The target was the putative 6-carboxy-5,6,7,8-tetrahydropterin synthase (QueD) of Pyrococcus abyssi: MKRVVSIKRRIYWTKEFDSSHFLELEYESKCRRLHGHTYRVEVEIEGEPNEHGMIFDFNHLSELIKTLDHKVIVSEKWVRYEEGYVLIEKNDKLLKLPRSEVVVIDKPNVTAEYIAEWISERILENAGENVREIRVRVWEDPRSYAEITLTLKPQGS

The starting binder was an antibody Fv: VH: QVQLVESGGGVVQPGRSLRLSCTASGFVFSSWRMHWVRQAPAKGLEWVATISFNASHKQYADSVEGRFTFSRDNSQDTLYLQLNSLRPEDTAVYYCAKIYYSNEWYFDDWGQGTMVTVSS VL: AIRMTQSPSSFSASTGDRVTITCRASLGISNYVAWYQQKSGKAPKFLIYKASTLQSGVPSRFSGSGSGTDFTLTINSLQSEDFATYYCQQYRSYPLTFGQGTRVEIT

Here is the predicted structure of the unmutated complex.
Amino acid sequence: MKRVVSIKRRIYWTKEFDSSHFLELEYESKCRRLHGHTYRVEVEIEGEPNEHGMIFDFNHLSELIKTLDHKVIVSEKWVRYEEGYVLIEKNDKLLKLPRSEVVVIDKPNVTAEYIAEWISERILENAGENVREIRVRVWEDPRSYAEITLTLKPQGS
Amino acid sequence: QVQLVESGGGVVQPGRSLRLSCTASGFVFSSWRMHWVRQAPAKGLEWVATISFNASHKQYADSVEGRFTFSRDNSQDTLYLQLNSLRPEDTAVYYCAKIYYSNEWYFDDWGQGTMVTVSS
Amino acid sequence: AIRMTQSPSSFSASTGDRVTITCRASLGISNYVAWYQQKSGKAPKFLIYKASTLQSGVPSRFSGSGSGTDFTLTINSLQSEDFATYYCQQYRSYPLTFGQGTRVEIT
């Protein structure tokens, strides 16, 4: 009678956000110029329901992506701070922007791969012991994405 | 569950050195800016130092600059604070602390602290 | 360095009281203010950022307000677990600085 061997549970969530960035590259490329994308983020989380019946709260995902939306995303390597402003110096640029209009990420560059990593790490920080896998895809256009998969060890084993 | 555990405190004479450590778990340590904050006995909190995720940027409070050195080992998820030329006013509980985002400098997680006593 | 001055230094209160702690910055810091709770023998616990935004898991009886130079932490119906020392902190610029603390004691 028991035909079911195991149950795997997964949730899916997606949202778009609009941001500007540039890349640090050792060669000439238009990606070195400040430019924008409408990014699409896809999040899949595998695990068991917590005490509230959720694998992960979708509101936390929404709040996280809001921090990136309508912002200039820059590497911590390129910034200095001055009296409520972020000064950004790289690729022959000097930008002074209000601190609220910038997201500084702790990554060496602002590629789709590093944006996906940054998002996955913030999801992990809010993940309970019930979560086994976090997968994040960041699409910078309709044809291409970068994907990060975090496979989590059980705590306290 | 973020955990930060300080160690290396002790009682030393003025002019001596100590090295404090902080081990981290529960988050991707190599992607986080970290800080030291201290609290003298029965006193308020004093920010001491900050270090970027890859140690490329460090900054110190004026009271310790030139005497303290902040470093990190991302392969061991460990922070170090080298305390040189210690003075009685350096007596404090030393906390390591984590910020929320790189450009928002409030401390969302703290260690339990390690006590440094500098007295003759 | 930006000085943060808290008022009062301490006061006594009973459970159910409305408690107000003020913090004044020596120059304008917009909303770059955080608040912490510290119980005896423990590390500080993070409560509020951006002057008024509660951290997840902080009881709704806590609230923050203010902008510029004058900031307030309010506990709206004090509970027994709320007797502690409270600190404000500016994060507009380095060096990061804290208020001297306000100790809330039981009557």

Binder residues carry H: or L: for the heavy or light chain, and target residues have no prefix. Numbering runs sequentially along each chain, without an antibody scheme.

The site included a helix bearing W118, E121, R122 and E125, met by CDR-H1 and CDR-H3. CDR-H3 also lay against the V102 to V104 strand, H:R33 and H:F53 faced E76 and the D106 loop, and the light chain reached E83 and R99. All structures and outcomes here were computed by structure prediction, and none was measured in an assay.

## Variant 1: H:F53N

H:F53N gave a far poorer predicted binder than the start. The phenylalanine had rested against E76, D106, K107 and P108, while the asparagine variant could not be placed reliably. A small amide probably could not cover the surface that the ring had.

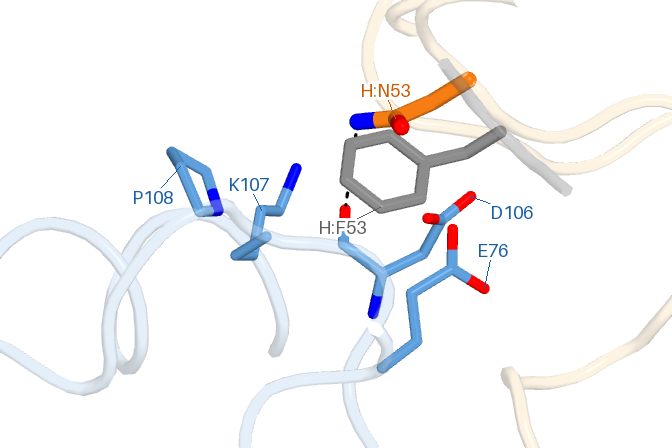
H:F53N with E76, D106, K107 and P108, showing the old side chain in gray, the new one in orange and target residues in blue. Each close-up shows one of several predicted models, with close polar atoms joined by dashes; the description keeps to bonds found in a majority of the models.

## Variant 2: H:W32D and L:Y32L

With H:W32D and L:Y32L together, the design ranked far worse. H:W32 had lain against E121, R122 and E125, and L:Y32 against R99. The new pose was uncertain. An aspartate near two glutamates would plausibly be repelled, but the two swaps could not be judged separately.

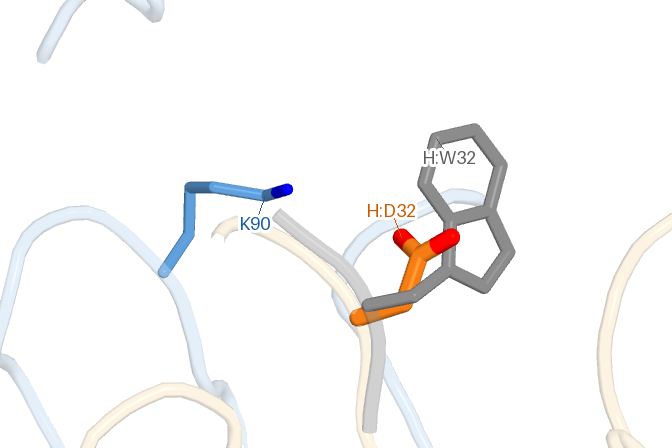
H:W32D with target K90, the old binder overlaid on the new pose.

## Variant 3: L:Y32H

L:Y32H alone made the modelled interaction much weaker. Tyrosine had leaned on R99, and with histidine no dependable pose emerged. An electron-rich ring suits an arginine neighbour, and neither histidine nor the earlier leucine was likely to match it.

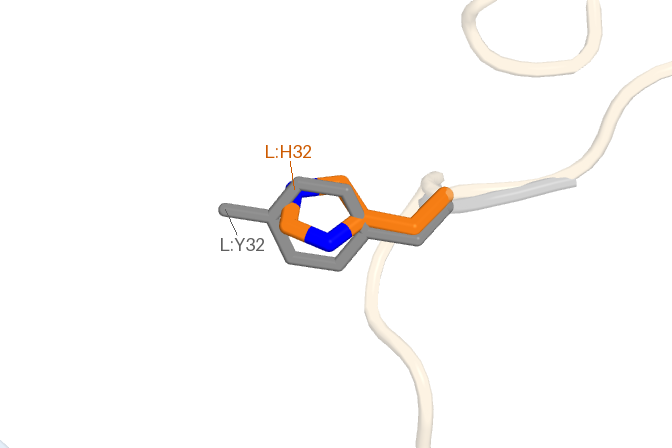
L:Y32H, with the old binder overlaid on the new pose and no target residue near enough to draw.

## Variant 4: H:S52H and H:W105D

The pair H:S52H and H:W105D was expected to be a much weaker binder, so the start remained the working design. H:S52 had only grazed E76, whereas H:W105 had covered Y81 and R99. Losing the indole looked the likelier cause, though the swaps came together and the new placement was unreliable.

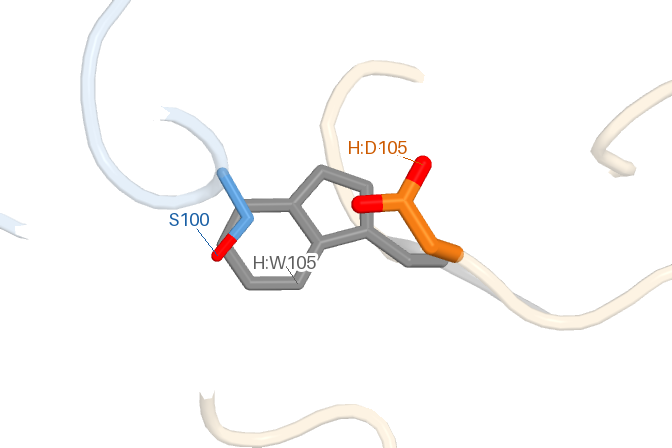
H:W105D with target S100, the old binder superimposed on the new pose.

## Variant 5: H:W32Y and H:F53Y

Combining H:W32Y with H:F53Y produced a better predicted binder, which became the working design. H:Y32 stayed against R122 and formed hydrogen bonds to R122, E125 and the E121 backbone, suggesting that a hydroxyl-bearing ring suited this charged helix. H:Y53 kept E76, D106 and K107 but lost P108. Elsewhere, H:V2 came into contact with E125.

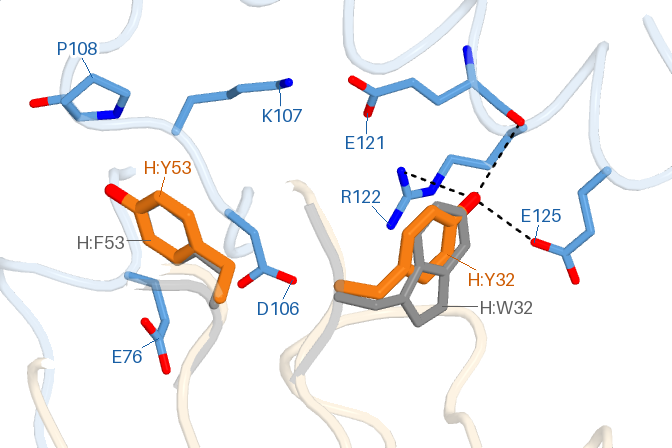
H:F53Y and H:W32Y with E76, D106, K107, P108, E121, R122 and E125.

## Variant 6: H:W105M

H:W105M ranked far worse than the new working design. Tryptophan had contacted both Y81 and R99, and the methionine variant had no trustworthy pose. Alongside the earlier aspartate, this suggested that the position needed a broad aromatic face, which a flexible hydrophobic chain could not supply.

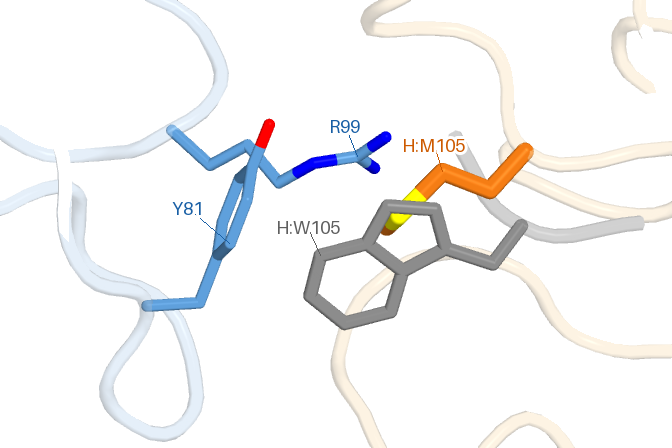
H:W105M with Y81 and R99.

## Variant 7: H:K98H and H:Y100M

The modelled interaction got much weaker with H:K98H and H:Y100M. H:K98 had formed a salt bridge with E125. H:Y100 had sat against R122 and E125, hydrogen bonding to target H60 and, through its backbone, to R122. The new contacts were too uncertain to read. A mostly neutral histidine would likely forfeit the salt bridge, but losing the tyrosine ring could also have mattered.

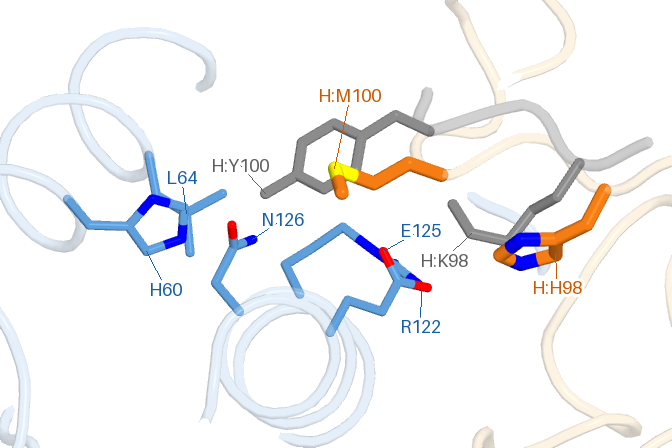
H:Y100M and H:K98H with target H60, L64, R122, E125 and N126.

## Variant 8: H:Y53F

The reversion H:Y53F ranked about the same, and the working design kept tyrosine. Phenylalanine regained P108, H:Q1 reached A127 and H:Y101 hydrogen bonded to T67, all without net benefit. Since either ring served here, the gain in variant 5 most likely came from H:W32Y.

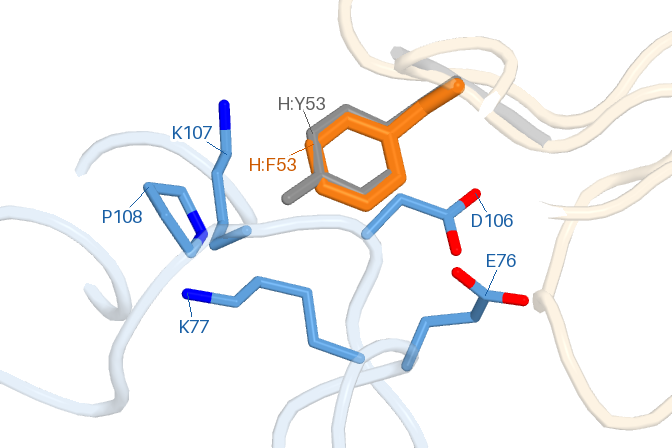
H:Y53F with E76, K77, D106, K107 and P108.

## Variant 9: H:Y100F and L:R92N

H:Y100F with L:R92N was a far poorer predicted binder. The first swap removed the hydroxyl that could bond to target H60, and the second removed the charge behind a salt bridge to E83. Either loss might have been responsible, and the pose was too doubtful to say which.

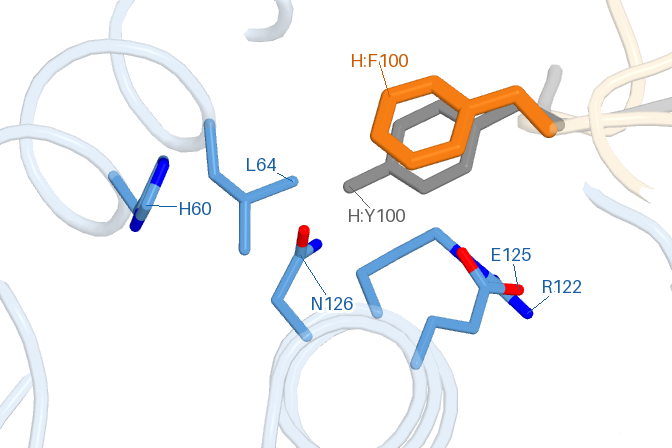
H:Y100F with target H60, L64, R122, E125 and N126.

## Variant 10: H:Y100W and L:L27K

H:Y100W and L:L27K made the modelled interaction stronger, and both were carried forward. Tryptophan gave up the bond to target H60, kept R122 and reached L64 and T67, so the tyrosine hydroxyl was apparently dispensable in this setting. L:K27 formed a salt bridge with E83, where leucine had made no consistent contact. Nearby, H:Y101 shifted from T67 to V103. The wider ring, the new charge pair or both could have explained the gain.

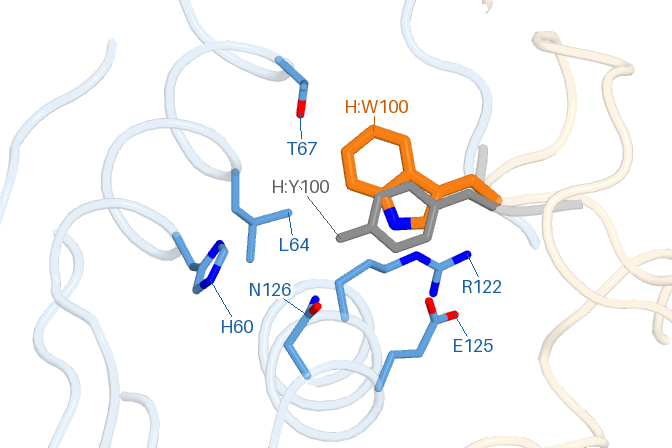
H:Y100W with target H60, L64, T67, R122, E125 and N126.

## Variant 11: H:S52Y and H:Y101D

Adding H:S52Y and H:Y101D gave a variant that ranked far worse. H:Y101 had nestled against V103 and W118, a hydrophobic patch where a carboxylate would probably be costly to bury. H:S52 had merely brushed E76, and tyrosine might have crowded it. With no reliable pose, neither explanation could be checked.

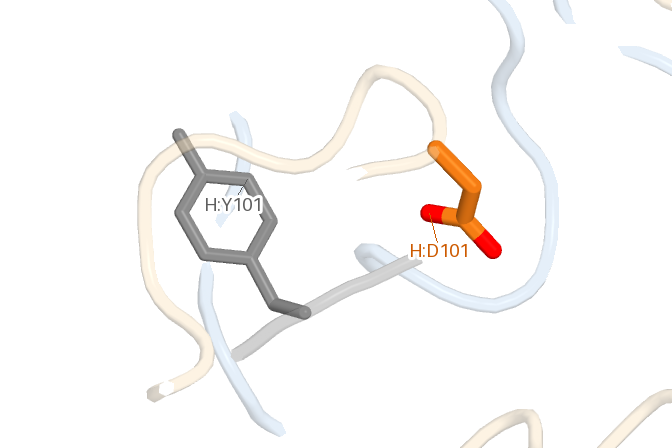
H:Y101D, with the old binder superimposed on the new pose and no target residue within drawing range.

## Variant 12: H:N54D and H:D109Y

The variant carrying H:N54D and H:D109Y was expected to be a stronger binder and became the working design. Neither old side chain had been in steady contact with the target. H:D54 now formed a salt bridge with K77, which also gained a contact with H:Y53 and a hydrogen bond to H:S56. H:Y109 only skimmed E125, but it replaced an acid that had sat near that glutamate in the starting design. Both swaps plausibly improved the charge match.

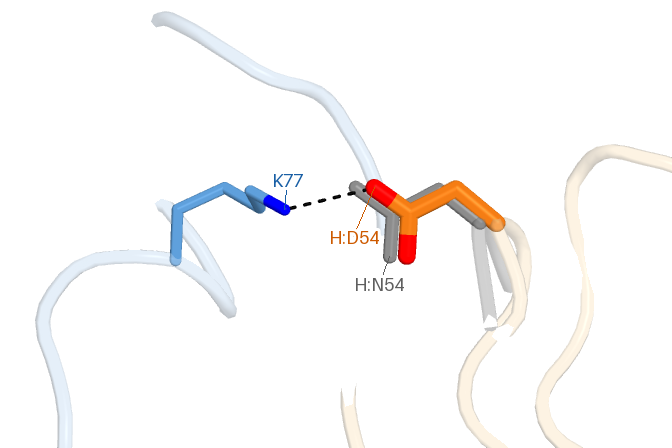
H:N54D with K77.

## Variant 13: H:N103D

H:N103D made the modelled interaction much weaker. Aspartate kept the hydrogen bonds with R99 and V104, but lost the Y81 contact and the bond to the V102 backbone. Asparagine can donate a hydrogen bond to a backbone carbonyl and a charged aspartate cannot, which probably explained much of the drop. H:Y53 and H:S56 also let go of K77, and H:W100 of L64, and new contacts elsewhere did not compensate.

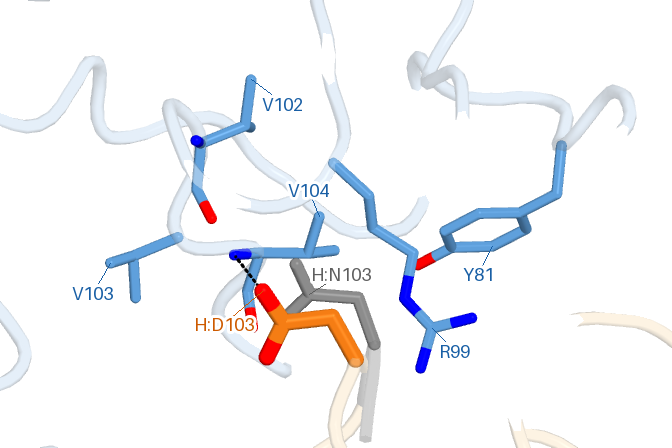
H:N103D with Y81, R99, V102, V103 and V104.

## Variant 14: H:V28H and H:R33Y

Together, H:V28H and H:R33Y yielded a far poorer predicted binder. H:H28 stayed against E121 and added a hydrogen bond to it. H:Y33 traded the E76 salt bridge for a hydrogen bond and touched D106 without the former backbone bond. Next door, H:Y32 lost its bonds to E121 and E125. The missing charge and disturbed neighbour seemed to outweigh the new bonds, though neither swap was tested alone.

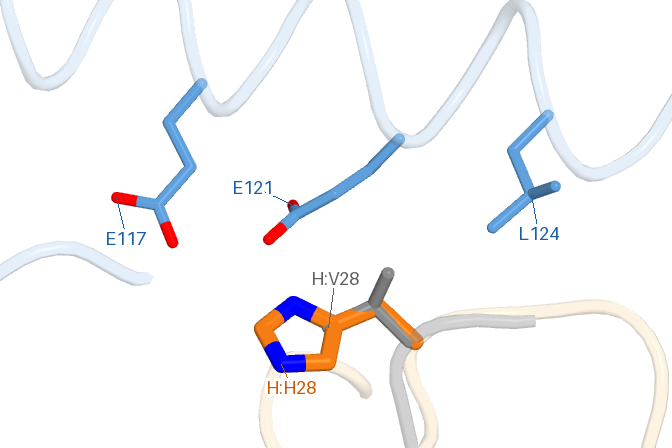
H:V28H with E117, E121 and L124.

## The resulting design

The best design was variant 12, which ranked far better than the start and carried H:W32Y, H:F53Y, H:N54D, H:Y100W, H:D109Y and L:L27K: VH: QVQLVESGGGVVQPGRSLRLSCTASGFVFSSYRMHWVRQAPAKGLEWVATISYDASHKQYADSVEGRFTFSRDNSQDTLYLQLNSLRPEDTAVYYCAKIWYSNEWYFDYWGQGTMVTVSS VL: AIRMTQSPSSFSASTGDRVTITCRASKGISNYVAWYQQKSGKAPKFLIYKASTLQSGVPSRFSGSGSGTDFTLTINSLQSEDFATYYCQQYRSYPLTFGQGTRVEIT

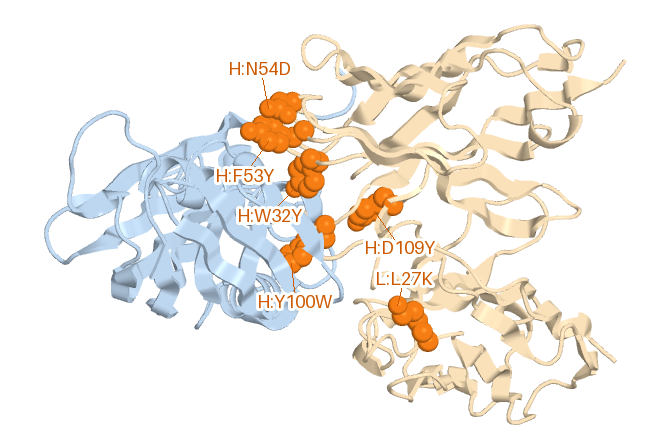
The whole final complex, with the target in pale blue, the binder in pale orange and side chains that differ from the start as orange spheres.

The predictions favored aromatic rings across the interface: tryptophan at H:105 against Y81 and R99, tyrosine at L:32 against R99, tyrosine at H:32 on the charged helix, and either phenylalanine or tyrosine at H:53. They also favored asparagine at H:103, bonding to the strand backbone. On evidence from paired swaps only, they preferred tryptophan at H:100 near L64 and tyrosine at H:101 against W118.

Around those rings, the favored design paired opposite charges: H:R33 with E76, H:D54 with K77, H:K98 with E125, and L:K27 and L:R92 with E83, although none of these was tested in isolation. The predictions argued against replacing the contact aromatics with small or aliphatic side chains, giving up salt bridges, or placing acids near E121 and E125, on the V103 and W118 patch, or against the V102 backbone.